# Fitting a nanobody to the nickel chaperone HypA

This site on HypA, a nickel metallochaperone of hydrogenase maturation in Pseudomonadota, poses a problem of mixed chemistry. Methionines lie among polar and acidic side chains, beside a loop with exposed backbone. A binder must cover the nonpolar surface without stranding the polar groups it buries. The structures and binding effects described here all come from computation, not measurement.

Target sequence: MHEAHLMKDFIHKIEQIAVQEKAKKVTSVRVWLGALTNMSSAHFMEHFMQSSVGTIAEGALVETVISTDFLDKNAQNIIIDSLEVDL

Starting nanobody: QVQLVESGGGLVQAGGSLRLSCAASGFTGRIIYMWWYRQAPGKEREWVAAIYAGRSNTWYADSVKGRFTISRDNAKNTVYLQMNSLKPEDTAVYYCNVIYRDDDGDLGNYWGQGTQVTVSA

The predicted pose of the binder on its target:
Amino acid sequence: MHEAHLMKDFIHKIEQIAVQEKAKKVTSVRVWLGALTNMSSAHFMEHFMQSSVGTIAEGALVETVISTDFLDKNAQNIIIDSLEVDL
Amino acid sequence: QVQLVESGGGLVQAGGSLRLSCAASGFTGRIIYMWWYRQAPGKEREWVAAIYAGRSNTWYADSVKGRFTISRDNAKNTVYLQMNSLKPEDTAVYYCNVIYRDDDGDLGNYWGQGTQVTVSA
């Protein structure tokens, strides 16, 4: 499933950034959703909360920005806009 | 065995309030998330509120923000949904859902039977 692959890669990227920042926990995530991902904010949030269980991002607050630009080079992708962490 | 029992549904006039309860029992591990979902006739089931057991983090669907409040009573292993300023479009069966990690580390996703909420004009 394309959506499951995107979520796995997204969480992996979050973990990589958290390691680089020497964070103990990710507390908030702002995410940009590409127009061709076909995810609503509600569906993304639900999938993220379920998939992040057991990871450094478990329980993180989620904010989404949904793109309507189907020609964007990242239209099929999910992009981290920002993270907040506990050190 | 994990069981979820919803209660508190009923018939109420628009503008009124209801408080739903979901009592969780039979688990030996850790509850991670508790959710309220709803399903109106002819529509797909949608989540409306969530709470993370590890912190006081809560989430709400845009359609219910400012009107609904999710809360948890840890002593009773119960989650509540306070529904204020109810509208006819809030009419649905409301379901409790729990994401749970047992003592072996296995994840479970458990659903209650649902409770009917009907909001009359």

Numbering is sequential along each chain rather than following an antibody scheme. Edits always concern the binder, and each candidate is made from and compared with the working design, the best so far.

## 1. Positions 59 and 107

This candidate changes tryptophan 59 to tyrosine in CDR2 and leucine 107 to isoleucine in CDR3. Trp59 rests on target Met45, Met49, Gly59 and Leu61, and Leu107 on target Val53.

Computed binding goes up, and both edits are kept. Ile107 still meets Val53. Tyr59 retains the methionine and leucine contacts and adds hydrogen bonds to the target backbone at Gly59 and Ala60, a plausible source of the gain, although neither edit is isolated.

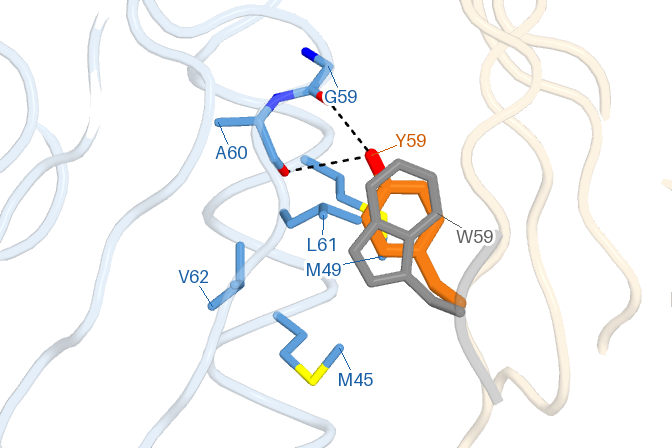
Tryptophan 59 to tyrosine near target Met45, Met49, Gly59, Ala60 and Leu61, with the old side chain gray, the new one orange and target residues blue. Throughout, dashed lines are the polar contacts of just the one model drawn; the text goes by what most predictions agree on, which may be fewer bonds.

## 2. Positions 33 and 107

The edits are tyrosine 33 to phenylalanine and isoleucine 107 to serine. Tyr33, in CDR1, lies against target Met49 and Val53 and hydrogen-bonds to the Gly59 backbone; Ile107 also touches Val53.

Predicted binding is far weaker, and no reliable complex emerges. Losing the tyrosine hydroxyl, the nonpolar bulk at 107, or both could be responsible.

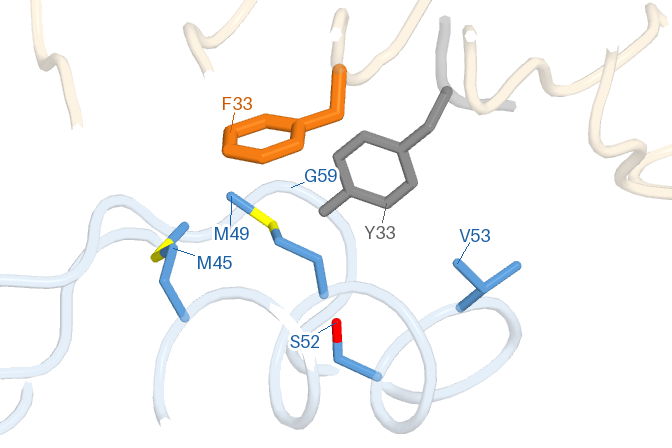
Tyrosine 33 to phenylalanine near target Met49, Val53 and Gly59.

## 3. Position 107

A single edit, isoleucine 107 to asparagine, makes a neighbor of target Val53 polar.

The candidate comes out behind in the prediction. Asn107 still reaches Val53, but framework Trp47 loses contact with target Glu46. An amide may suit valine less well here, though the local contacts do not explain the distant change.

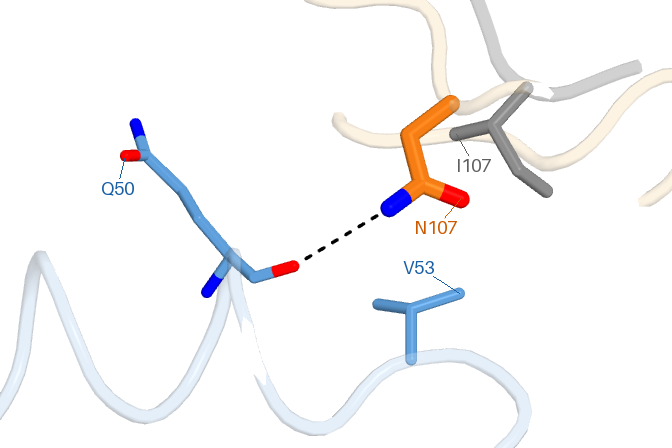
Isoleucine 107 to asparagine beside target Gln50 and Val53.

## 4. Positions 33 and 52

Here the changes are tyrosine 33 to methionine and tyrosine 52 to alanine. Tyr33 bridges target Met49, Val53 and Gly59, while Tyr52, in CDR2, lies on target Glu58 and Gly59 and hydrogen-bonds to the glutamate.

The predicted loss is large, and the binding orientation becomes uncertain. Removing two rings and two hydroxyls probably leaves the target loop poorly held.

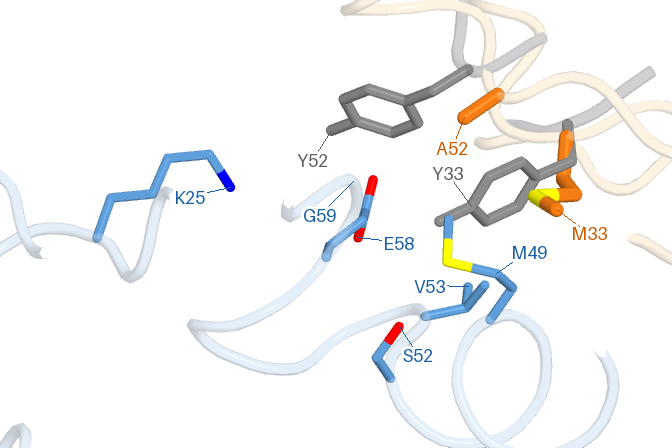
Tyrosine 33 to methionine and tyrosine 52 to alanine near target Met49, Val53, Glu58 and Gly59.

## 5. Positions 32 and 107

Isoleucine 32 to valine, in CDR1, accompanies isoleucine 107 to asparagine. Both old residues touch target Val53, and Ile32 also meets Glu58.

Predicted binding is stronger, making this the working design. Both positions keep their partners, binder Arg30 forms a salt bridge with Glu58, and binder Arg101 settles on target Val53 and Gly54. Since Asn107 alone is unfavorable in candidate 3, the credit points to Val32, whose smaller size may let its neighbors approach.

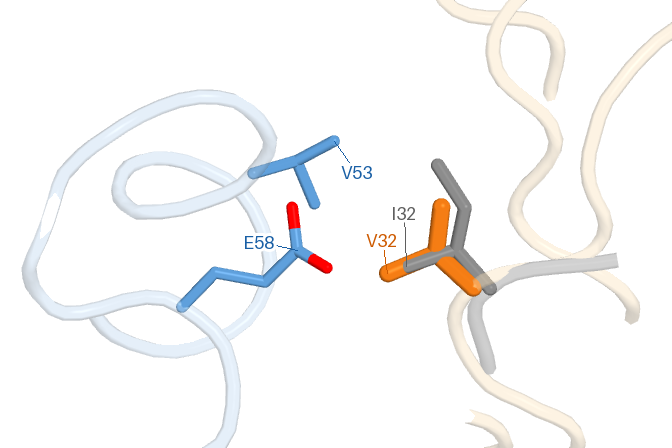
Isoleucine 32 to valine beside target Val53 and Glu58.

## 6. Position 59

Tyrosine 59 to isoleucine replaces a ring that covers target Met45, Met49 and Leu61 and bonds to the Gly59 and Ala60 backbone.

Computed binding goes down sharply. Ile59 only grazes Met45, and binder Trp47 loses its hold on target Ala42 and Glu46. New contacts elsewhere, including a salt bridge from binder Arg45 to Glu46, do not compensate. Isoleucine apparently lacks the reach and hydrogen-bonding capacity this position uses.

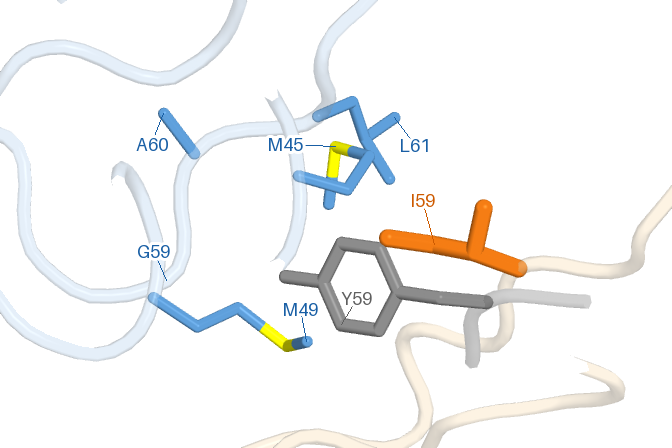
Tyrosine 59 to isoleucine near target Met45, Met49, Gly59, Ala60 and Leu61.

## 7. Position 33

Tyrosine 33 to asparagine puts a short amide in place of the ring that meets target Met49, Val53 and Gly59.

The edit is computed to be strongly unfavorable, with no dependable placement of the binder. Asparagine can hydrogen-bond, but is probably too short to span these partners.

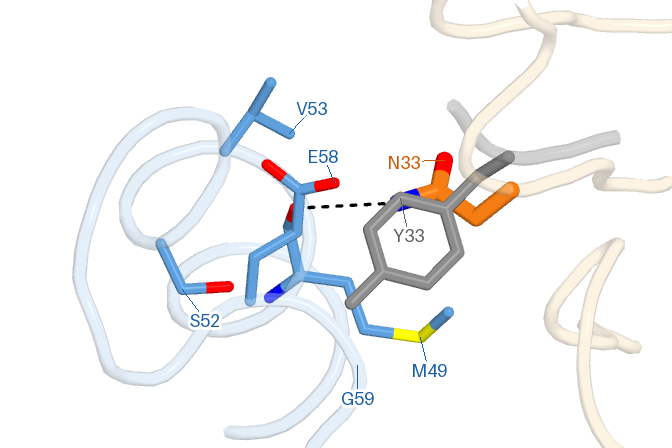
Tyrosine 33 to asparagine near target Met49, Val53 and Gly59.

## 8. Position 99

The edit is isoleucine 99 to threonine, at a CDR3 residue that leans on target Gln50.

A large predicted gain follows, and Thr99 joins the working design. It keeps the contact and adds a hydrogen bond to Gln50, while binder Trp35 gains packing on Gln50 and Tyr33 on target Gly59. Threonine retains isoleucine's branched shape and supplies a hydroxyl, which likely suits the glutamine amide better.

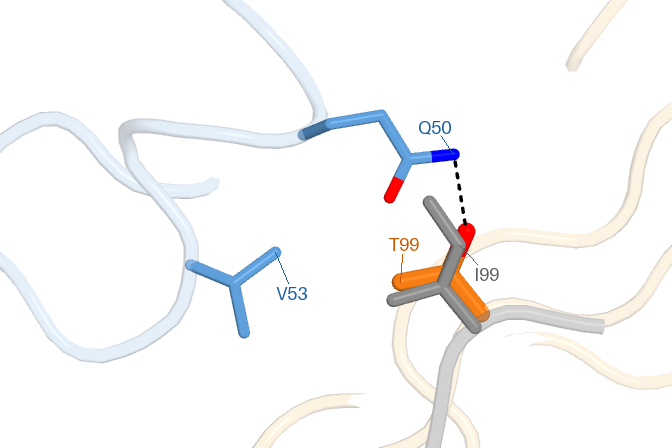
Isoleucine 99 to threonine beside target Gln50 and Val53.

## 9. Positions 33 and 52

This candidate combines tyrosine 33 to histidine with tyrosine 52 to phenylalanine. The old residues hydrogen-bond to the target's Gly59 backbone and Glu58, respectively.

It falls far behind in the prediction. His33 bonds to the target's Met49 backbone instead and leaves Val53 and Gly59, while Phe52 touches only Gly59. The salt bridge between binder Arg55 and target Asp86 also disappears. Rings alone seem insufficient to hold the loop, though the two effects cannot be separated.

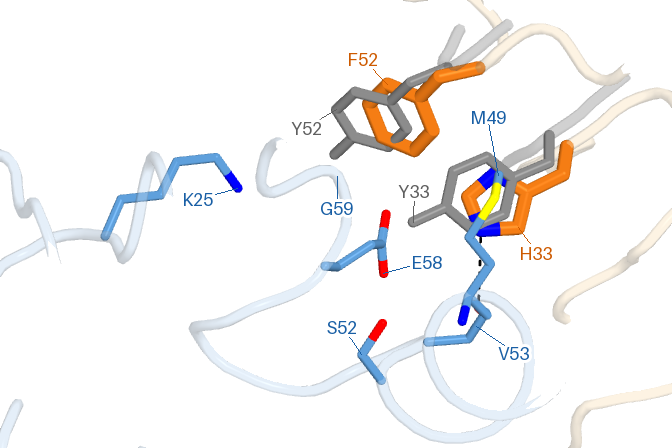
Tyrosine 33 to histidine and tyrosine 52 to phenylalanine near target Met49, Val53, Glu58 and Gly59.

## 10. Position 97

Asparagine 97 to aspartate charges a CDR3 residue that just brushes target Gln50.

Computed binding is essentially unchanged, and the working design retains Asn97. Asp97 is equally peripheral, which probably explains why the charge matters little.

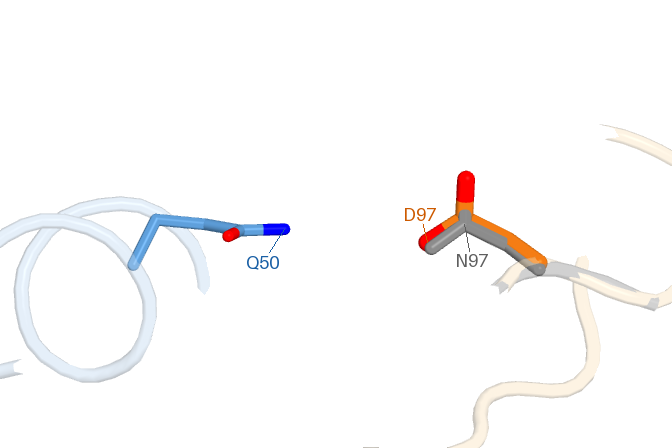
Asparagine 97 to aspartate near target Gln50.

## 11. Positions 99 and 107

Threonine 99 to isoleucine and asparagine 107 to leucine restore two starting residues. Thr99 hydrogen-bonds to target Gln50, and Asn107 sits against target Val53.

Predicted binding is much weaker. Leu107 still meets Val53, but Ile99 scarcely reaches Gln50, and binder Arg101 leaves target Val53 and Gly54. Candidate 8 suggests that losing the threonine accounts for much of this.

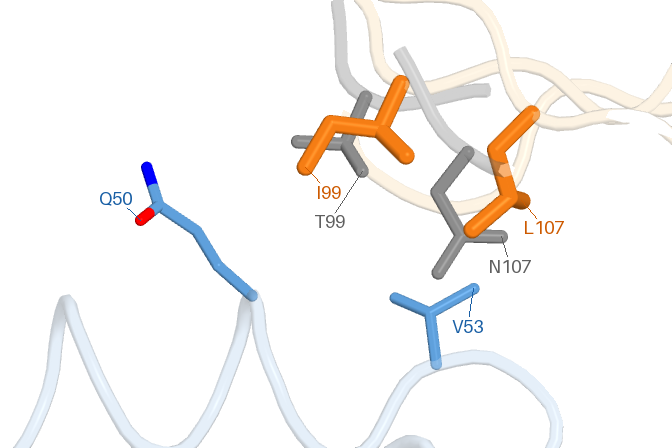
Threonine 99 to isoleucine and asparagine 107 to leucine beside target Gln50 and Val53.

## 12. Positions 50 and 57

Two CDR2 residues grow: alanine 50 to valine and asparagine 57 to tyrosine. Ala50 hardly touches target Met49; Asn57 contacts target Leu61 and bonds to the Gly59 backbone.

The pair is computed to be unfavorable. Val50 now presses on Met49 and Tyr57 on Gly59 and Leu61, but the backbone bond from position 57 and the binder's salt bridge to Asp86 are lost. Despite new hydrogen bonds elsewhere, the added bulk may disturb the fit.

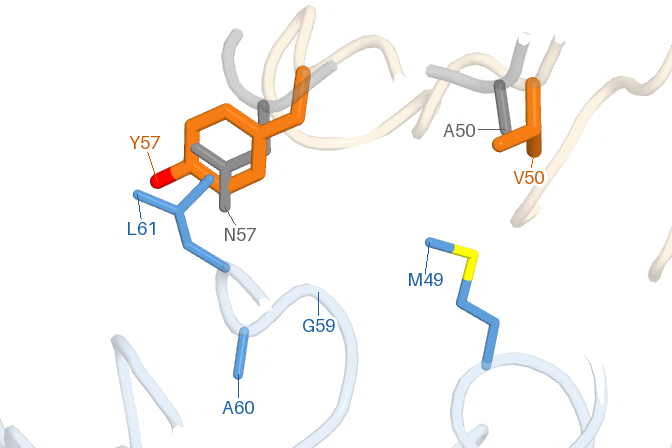
Alanine 50 to valine and asparagine 57 to tyrosine near target Met49, Gly59 and Leu61.

## 13. Position 33

Tyrosine 33 to arginine brings a long, charged side chain to the position facing target Met49, Val53 and Gly59.

Computed binding drops steeply, and the prediction settles on no convincing complex. Arginine has the length, but its flexibility and charge probably fit poorly between methionine and valine.

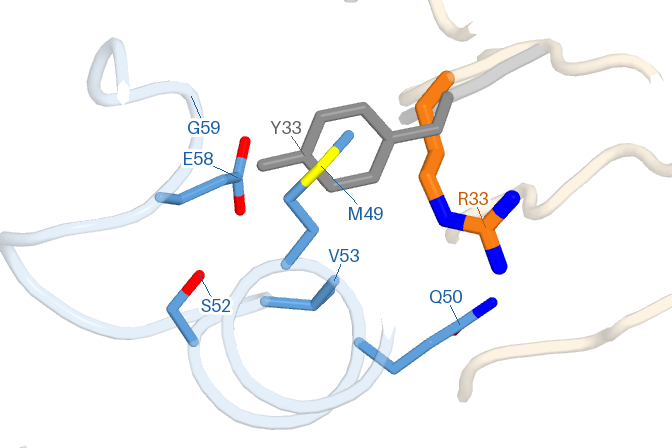
Tyrosine 33 to arginine, laid onto the earlier design's pose, near target Met49, Val53, Glu58 and Gly59.

## 14. Position 99

Threonine 99 to arginine exchanges the small hydrogen-bonding partner of target Gln50 for a much longer one.

The result is a large predicted loss, with no trustworthy binding geometry. The space beside Gln50 may be too confined for arginine.

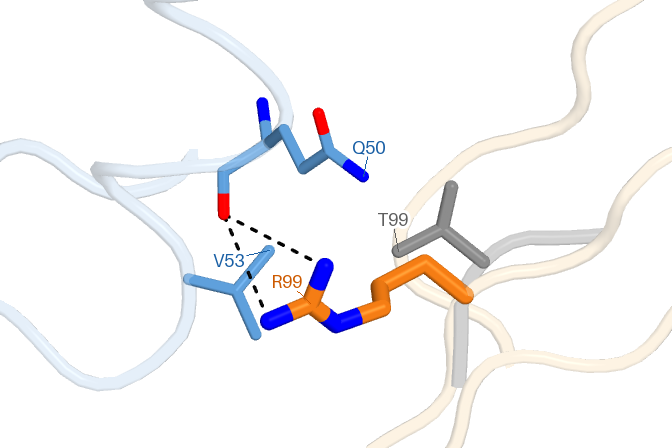
Threonine 99 to arginine beside target Gln50 and Val53.

## 15. Positions 30 and 52

Arginine 30 to leucine and tyrosine 52 to glutamine alter two partners of target Glu58, which Arg30 holds by a salt bridge and Tyr52 by a hydrogen bond.

Predicted binding is far weaker. Leu30 finds no lasting contact, and Gln52 only skims the loop. Binder Arg101 pairs with Glu58 instead, but Arg55 leaves target Asp86 and lies near the like charge of target Lys25. One replacement salt bridge apparently cannot offset these changes.

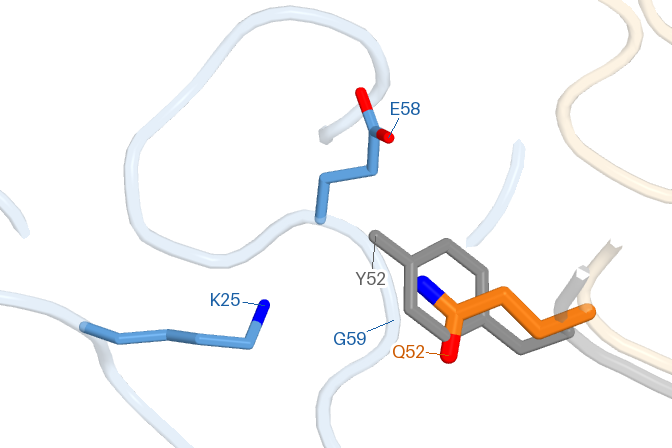
Tyrosine 52 to glutamine near target Lys25, Glu58 and Gly59.

## 16. Position 99

Threonine 99 to alanine trims the residue that rests on and hydrogen-bonds to target Gln50.

This candidate comes out far behind in the prediction. Ala99 makes no persistent contact, and the binder loses its salt bridge to Asp86 and some packing on Val53 and Gly59. Small size alone seems insufficient; the position probably needs to reach and bond to Gln50.

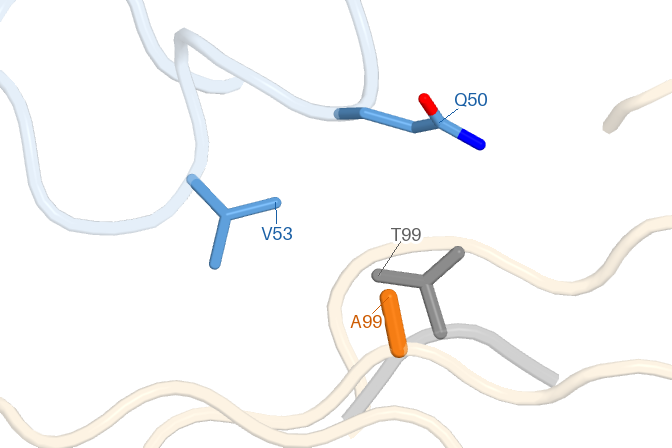
Threonine 99 to alanine beside target Gln50 and Val53.

## 17. Positions 33 and 59

The edits are tyrosine 33 to glycine and tyrosine 59 to tryptophan. Both tyrosines lie on target Met49 and bond to the target loop's backbone.

Computed binding goes down greatly, and the binder's position is left unresolved. The starting design accommodates Trp59, so removing the side chain at 33 is the likelier cause.

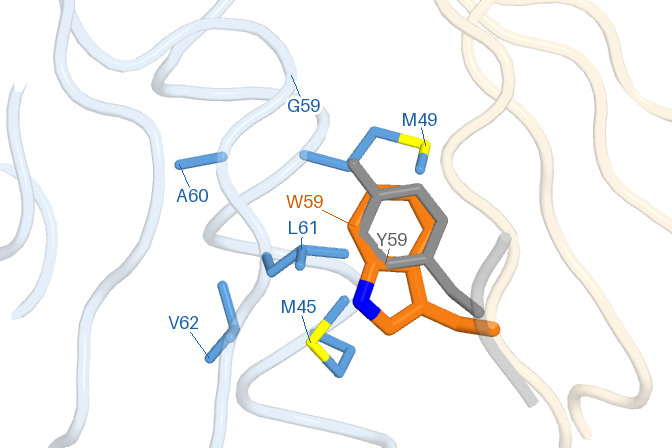
Tyrosine 59 to tryptophan near target Met45, Met49, Gly59, Ala60 and Leu61.

## 18. Positions 32 and 107

Valine 32 to leucine is paired with asparagine 107 to aspartate. Both old residues contact target Val53, and Val32 also touches Glu58.

The combination is computed to be strongly unfavorable. Leu32 loses Glu58, Asp107 makes only glancing contact with Val53, and binder Thr99 no longer packs against target Gln50. Extra bulk at 32, a charge beside valine, or both may unsettle this edge of the interface.

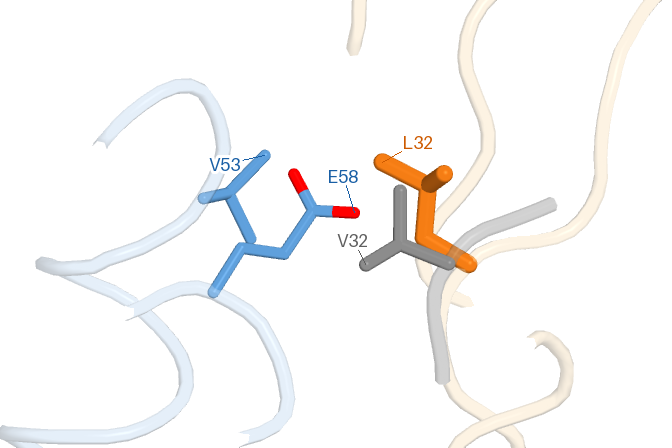
Valine 32 to leucine beside target Val53 and Glu58.

## What the target asks of a binder

The best design is candidate 8, with far stronger predicted binding than the start. It carries Val32, Tyr59, Thr99 and Asn107.

Final sequence: QVQLVESGGGLVQAGGSLRLSCAASGFTGRIVYMWWYRQAPGKEREWVAAIYAGRSNTYYADSVKGRFTISRDNAKNTVYLQMNSLKPEDTAVYYCNVTYRDDDGDNGNYWGQGTQVTVSA

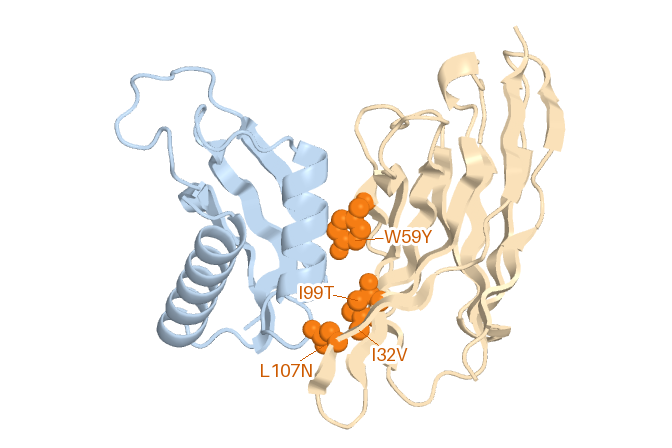
The final complex, with the target pale blue, the binder pale orange and side chains that differ from the start as orange spheres.

The predictions favor side chains that pack and hydrogen-bond at once. Binder Tyr33 and Tyr59 cover target Met49 and its neighbors while bonding to the loop backbone, and Tyr52 both covers and bonds to target Glu58. Every candidate that replaces Tyr33 or Tyr52 loses heavily, although Tyr52 is never edited alone. Opposite target Gln50, position 99 favors threonine's small, hydroxyl-bearing side chain over isoleucine, alanine or arginine. Beside target Val53, compact valine is favored at 32, while Asn107 is carried along without evidence of a benefit of its own.

Around this core, binder Arg30 and Arg55 pair with target Glu58 and Asp86, and Asn57 bonds to the loop backbone. Binder Trp35, Tyr37 and Trp47 cover the target helix but remain untested. The predictions argue against shortening the tyrosines, placing arginine at 33 or 99, and trading hydrogen bonds for nonpolar bulk.